# Side-chain replacements in a minibinder against a Corynebacterium metallopeptidase

The target is a reprolysin-like metallopeptidase from Corynebacterium, possibly a single domain of a larger protein.

Target sequence: MCIEYKVADDFPYREQLDAAVAEWNDALDGKASLKEVAPSEADDDTIAIIYKPEPNGYVQGTAYPDHGMLFIKAATAQYPEALQGTIAHELGHMMGAGHSCAHALMAGANQNPISYHVTPLDAVAVLQGQFD

Its site comprises an exposed strand (Q60 to Y64), the flanking loops, neighboring strands bearing K52, M69 and F71, and a helix bearing E90 and H93. All structures and binding effects described here were computed, not observed.

The starting design was a 93-residue minibinder: RRKPRPHMSFRNPLKSPADIIEVLIDLLEDLLYIVKDEDDDIWDEVRDLLEELREIIKDGGVRDFLDALFDDGEDKDDYIWDLFASFFRAVFN

Computed backbone of the complex, before any changes:
Amino acid sequence: MCIEYKVADDFPYREQLDAAVAEWNDALDGKASLKEVAPSEADDDTIAIIYKPEPNGYVQGTAYPDHGMLFIKAATAQYPEALQGTIAHELGHMMGAGHSCAHALMAGANQNPISYHVTPLDAVAVLQGQFD
Amino acid sequence: RRKPRPHMSFRNPLKSPADIIEVLIDLLEDLLYIVKDEDDDIWDEVRDLLEELREIIKDGGVRDFLDALFDDGEDKDDYIWDLFASFFRAVFN
Repeated sequence: MCIEYKVADDFPYREQLDAAVAEWNDALDGKASLKEVAPSEADDDTIAIIYKPEPNGYVQGTAYPDHGMLFIKAATAQYPEALQGTIAHELGHMMGAGHSCAHALMAGANQNPISYHVTPLDAVAVLQGQFD
Repeated sequence: RRKPRPHMSFRNPLKSPADIIEVLIDLLEDLLYIVKDEDDDIWDEVRDLLEELREIIKDGGVRDFLDALFDDGEDKDDYIWDLFASFFRAVFN
């Protein structure tokens, strides 16, 4: 299964985005994948990845799976590993909206992610729908 | 089966009413971005939320806004309500 995304022309964090996508595709091991498409080839099911900086730095990203939009809001790449981790987490939530994807990367106890990197447990959660 | 919920990533904990208000404004701007050129019902909901937020900024805190929103809202299958519920959960946990 292939989950398509498009990237806004002004998106500045291509290195971190590409690394986050590569980690997900590696962990999903061909059972699902993220694939970039050109905006001209996008359809209503294509995830839109949008740069919309929040200047105070409180919000780093927001995912709207039902509407196919992922906003990356970090105003700087000063902490590039954390930025990559934010993008990877939001992509995981976007894939939880998918037709075959499991729910959430989030650790229990209301904490944000235990790791800034995609783990095999996250891949299992995406693929198996454990919250059904 | 169940729709996935919106999610936010924060860098720092929100510690003051001003911080919380800035995040709420940012979320309402996302909703406005999403709903341009759409369905009149969604557009009316966004407009009403923006007007309510303006009054709360002038007169009270974010807590009074959230209390009014949840007290006055029927259970609508509306992503706006899910977004605010998720935000409230994230902020006050």

Binder residues H7 to R11 paired with the target's backbone from A63 to Y58. The binder's first helix lay alongside, presenting D26 and D30 to target K52 and K73. Each mutant was compared with its parent, the best design up to that point. Replacements always refer to the binder.

Mutant 1. Versus the parent, F10L with D19E was predicted to bind better. On the binder's strand, leucine retained the contact that phenylalanine had made with target V59. In the first helix, the longer glutamate lost aspartate's hydrogen bond to target Y58 but still lay against the ring, joined now by binder E22. Nonpolar contact with Y58 may have mattered more than that bond, although neither replacement was tested alone. Both were carried forward.

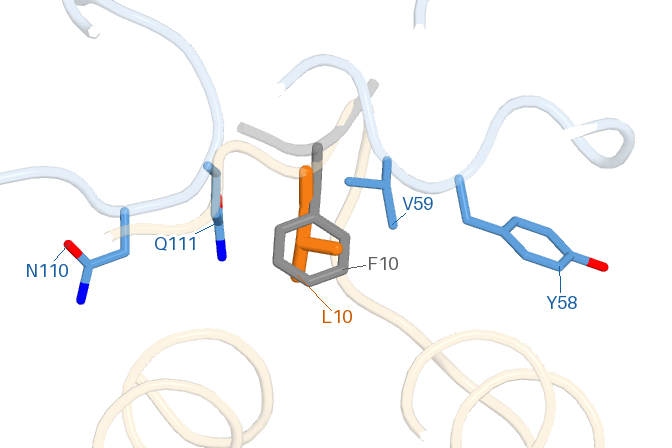
F10L near target Y58, V59, N110 and Q111, with the old side chain gray, the new one orange and target residues blue. These views use one predicted model apiece and draw its polar contacts as dashes; the text follows the consensus of the predictions, so the two can differ.

Mutant 2. Under M8L and L83H, the modelled interface became neither appreciably stronger nor weaker. Leucine met target V59 and T62 as methionine had, suggesting that either hydrophobic side chain suited this strand position, though neighboring L10 lost contact with V59. Position 83, in the fourth helix, stayed off the interface. The parent was retained.

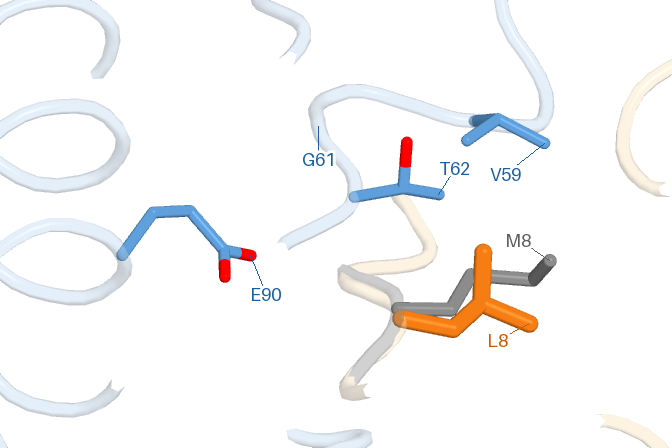
M8L with target V59, G61, T62 and E90.

Mutant 3. With H7D and R89N, recognition of the target was expected to continue essentially unaltered. Aspartate preserved the strand's backbone pairing with target A63. It gave up histidine's hydrogen bond to target E90 and brought a negative charge near that acid, but hydrogen-bonded to H93 and H99, perhaps in compensation. Position 89 made no lasting contact in either form. The parent stood.

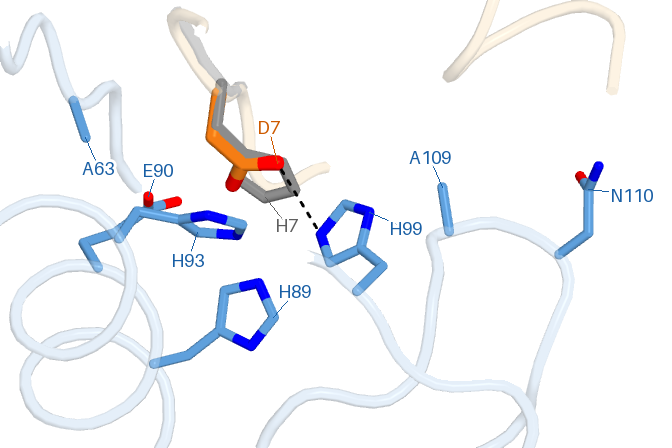
H7D among target A63, E90, H93 and H99.

Mutant 4. L27M with E29G was evaluated for its effect on binding, and the prediction was neutral. Both sites lay in the first helix. Methionine only grazed target Y64, where leucine had rested against it, while glutamate, like the glycine replacing it, had little contact with K52. A new hydrogen bond from binder E22 to target N56 may have offset the looser packing. Neither replacement was kept.

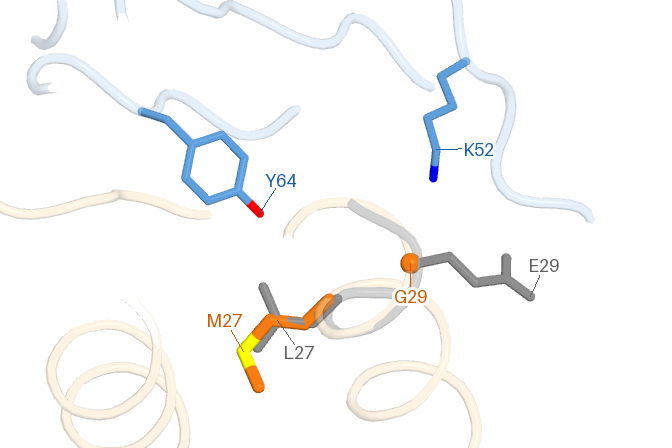
L27M and E29G with target K52 and Y64.

Mutant 5. Under P6D and M8E, predicted binding was worse. Loop residue P6 had lain against target Y64, whereas aspartate bonded to H93 and H99. Glutamate at position 8 abandoned target V59 and T62. The binder shifted, losing its backbone hydrogen bonds to A63 and G61. Exchanging nonpolar anchors for charges probably disturbed the strand pairing, and the mutant was discarded.

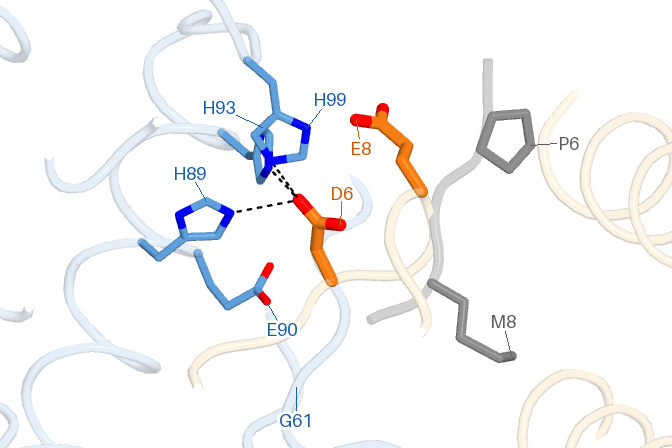
P6D and M8E near target G61, E90, H93 and H99, with the old binder superimposed on the new pose.

Mutant 6. Versus the parent, H7R with D26Y was predicted to bind far worse. No reliable placement of the binder emerged, so new contacts could not be read. H7 had sat against target H93 and bonded to E90, while helix residue D26 had formed a salt bridge with K73. Arginine may have fitted poorly, tyrosine could not supply the lost charge, and either could have been responsible. The parent remained.

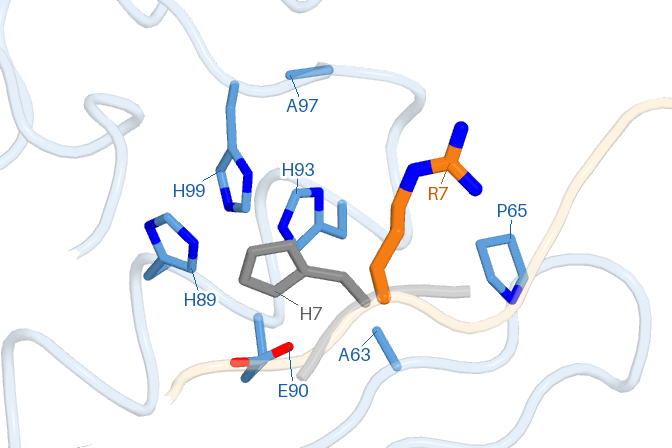
H7R with target A63, E90, H93 and H99.

Mutant 7. Under Y33L and V35F, the modelled interface became much stronger. Late in the first helix, tyrosine had covered target I50, M69 and F71; the smaller leucine leaned on K52 instead. Phenylalanine reached target H67, which valine had not engaged, adding aromatic surface. In the binder's N-terminal loop, R2 gained a hydrogen bond to the backbone of target D66, and R5 formed a salt bridge with its side chain. These additions plausibly contributed, but credit could not be divided between the replacements. This mutant became the parent.

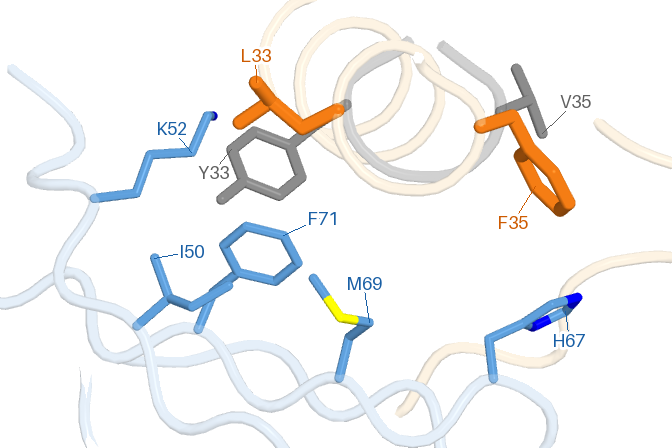
Y33L and V35F with target I50, K52, H67, M69 and F71.

Mutant 8. With R11M and E19V, recognition was expected to deteriorate sharply. In the loop following the strand, methionine kept the backbone bond to target Y58 but could not reproduce arginine's side-chain hydrogen bond to Q60. Valine still touched Y58, while binder E22 lost its bond to target N56. The loss of polar contacts was a possible cause, and β-branched valine also favors helices less than glutamate does. The pair was dropped.

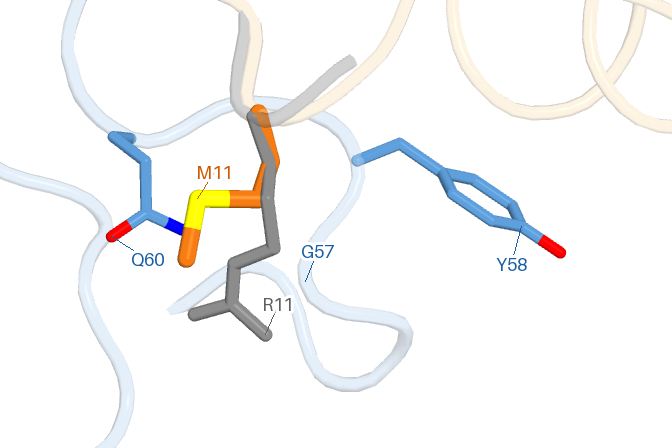
R11M with target G57, Y58 and Q60.

Mutant 9. P4E with L10M received a strongly unfavorable binding prediction. Proline had only skimmed target Y64 and H67; glutamate lay against the acidic D66, and binder R2 and R5 lost their bonds to that residue. Methionine scarcely reached target V59, against which leucine had fitted. Both an added acid near D66 and looser strand packing could have been costly. The parent was kept.

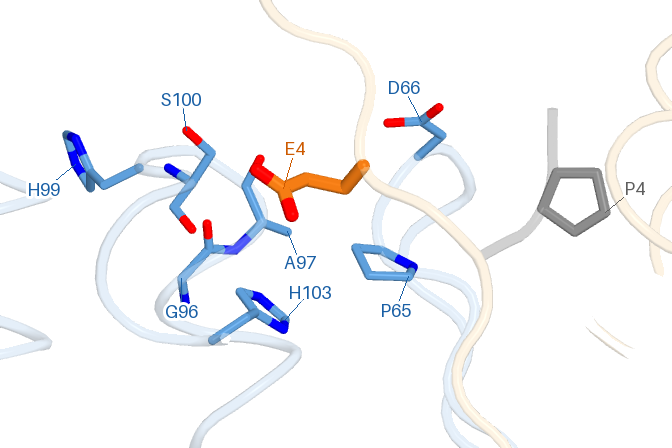
P4E near target P65, D66 and H99, with the old binder overlaid on the new pose.

Mutant 10. Under R2Y and L10Y, predicted binding was much worse. Tyrosine at position 2 lost arginine's hydrogen bond to the target D66 backbone and found no other partner. Tyrosine at position 10 merely brushed Y58, V59 and Q60, and binder R11 lost its bond to Q60. Compact, branched leucine appeared to fit V59 better, although position 10 was never varied alone. Neither replacement survived.

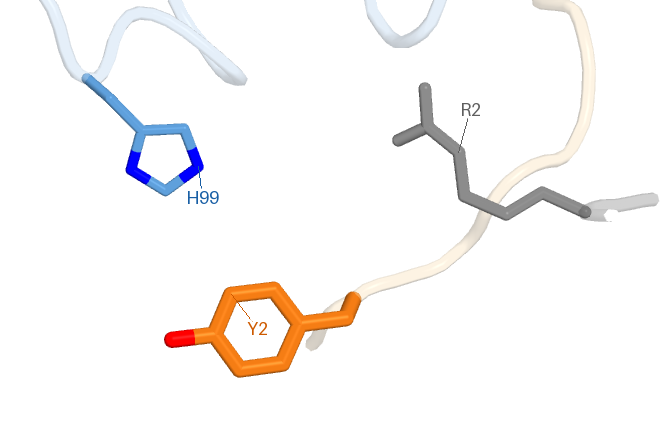
R2Y with target H99, the old binder being overlaid on the new pose.

Mutant 11. Versus the parent, E19K with F35H was predicted to bind far worse. Lysine reversed the charge at position 19 yet stayed against target Y58, so its contacts revealed no defect. Histidine, smaller and more polar than phenylalanine, largely withdrew from target H67, and the bonds from R2 and R5 to D66 disappeared. A weakened hold on that target loop was a plausible explanation. The parent stood.

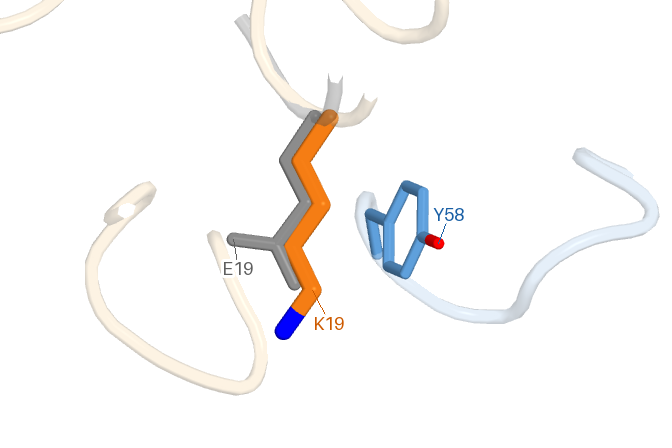
E19K beside target Y58.

Mutant 12. Under R2Q and I34V, the modelled interface became much weaker. Valine, though smaller, touched the same target residues as isoleucine: Y64, H67, M69 and F71. Neutral glutamine lost the hydrogen bond to target D66, and the R5 salt bridge went too. Binder E19 and E22 also left Y58. The result was consistent with a preference for arginine at position 2, but did not exclude a cost from valine. The mutant was set aside.

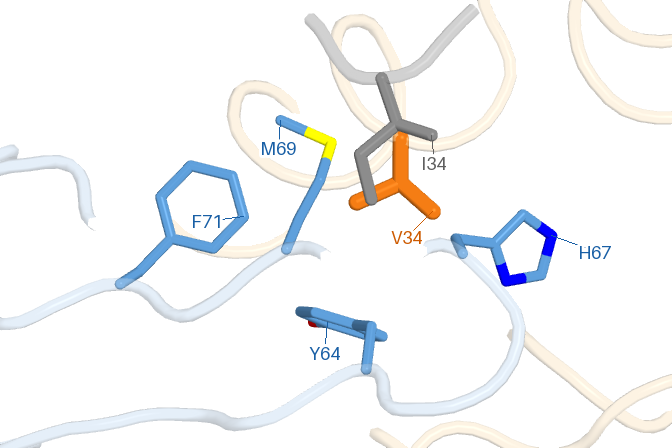
I34V against target Y64, H67, M69 and F71.

Mutant 13. With R11F and L14H, recognition was expected to deteriorate greatly. Like methionine earlier, phenylalanine preserved the backbone bond to target Y58 and contact with Q60, but offered no side-chain hydrogen bond. Histidine lost the slight contact that loop residue L14 had with Y58. Position 11 seemed unsuited to hydrophobic side chains, though these modest changes did not fully explain so large an effect. The parent remained.

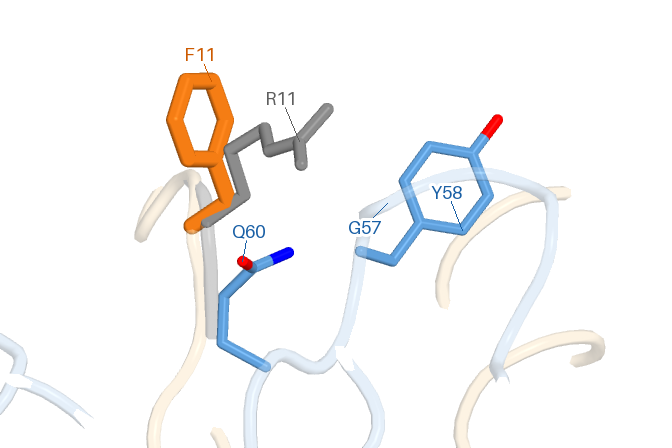
R11F with target G57, Y58 and Q60.

Mutant 14. K3L with L27Y was evaluated for its effect on binding, and the prediction was favorable. Position 3 remained marginal to target D66 and H67. In the first helix, tyrosine took over leucine's contact with target Y64, offering a broader aromatic face. Binder P4 also settled against Y64, and L10 gained a backbone hydrogen bond to target N110. Better enclosure of Y64 may have helped, although the replacements were not separated. Both were carried forward.

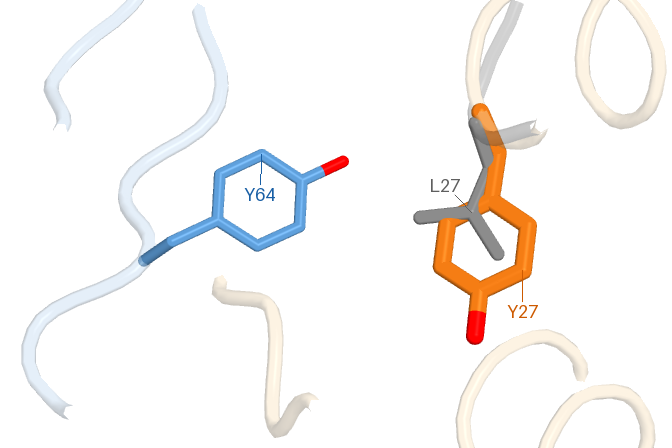
L27Y beside target Y64.

Mutant 15. Under L14Y and I34M, predicted binding was essentially unaffected. Tyrosine lost leucine's faint contact with target Y58 at little apparent cost, hinting that position 11 had mattered more in mutant 13. Methionine preserved all of isoleucine's contacts with target Y64, H67, M69 and F71, suggesting some latitude in hydrophobic shape there. The parent was retained.

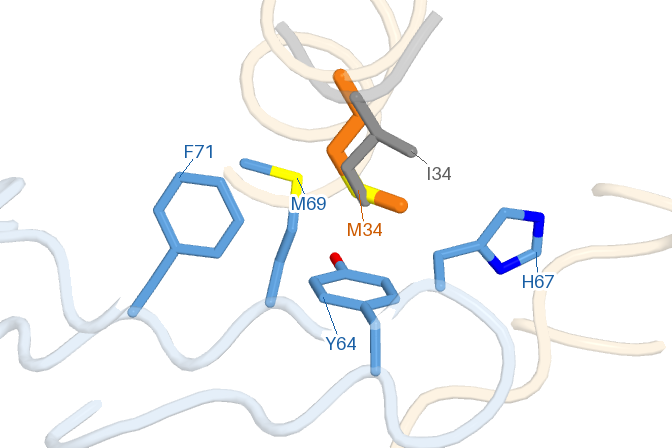
I34M against target Y64, H67, M69 and F71.

Mutant 16. Versus the parent, H7Y with R11S was predicted to bind about equally well. Tyrosine matched histidine's backbone pairing with target A63 and its contacts with P65 and H93, though binder S9 lost a backbone bond to E90. Serine maintained the bonds to the G57 and Y58 backbone and hydrogen-bonded to Q60. Together with the methionine and phenylalanine results, this suggested that polarity mattered more than length or charge at position 11. The parent stood.

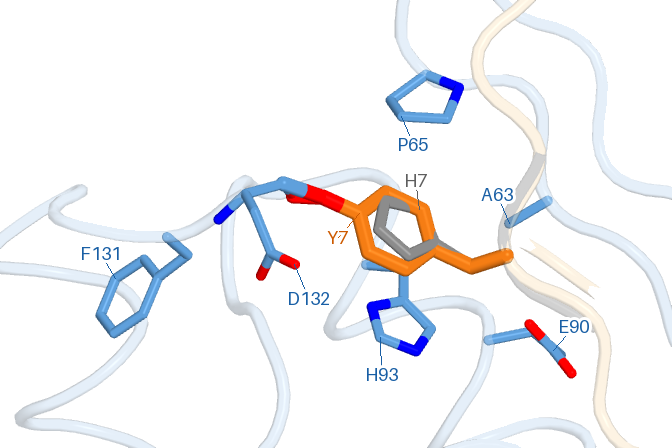
H7Y with target A63, P65, E90 and H93.

The best design overall was mutant 14, which carried K3L, F10L, D19E, L27Y, Y33L and V35F. Its interface was modelled with confidence, and it was predicted to bind far better than the starting design.

Final sequence: RRLPRPHMSLRNPLKSPAEIIEVLIDYLEDLLLIFKDEDDDIWDEVRDLLEELREIIKDGGVRDFLDALFDDGEDKDDYIWDLFASFFRAVFN

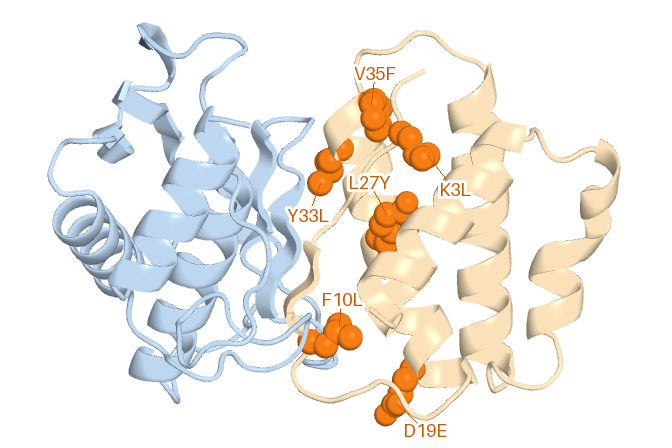
The final complex, with the target pale blue, the binder pale orange and side chains that differ from the start as orange spheres.

The predictions favored a binder whose residues 7 to 11 paired with the target's backbone, with S9 bonded to target E90. Along this segment they favored a hydrophobic residue at 8, leucine at 10 against target V59, and a polar side chain at 11 near Q60. Position 7 accepted histidine, aspartate or tyrosine.

In the first helix, the favored arrangement placed E19, E22 and V23 against target Y58, acids at 26 and 30 opposite K52 and K73, and tyrosine at 27 against Y64. It continued with leucine at 33, isoleucine or methionine at 34 over M69 and F71, and phenylalanine at 35 against H67. Arginines at 2 and 5 held target D66.

The predictions disfavored mutants with acids at 4, 6 or 8, hydrophobic residues at 11, methionine or tyrosine at 10, valine or lysine at 19, histidine at 35, loss of R2, or H7R combined with D26Y. Because every mutant carried two replacements, each single-position preference remained an inference.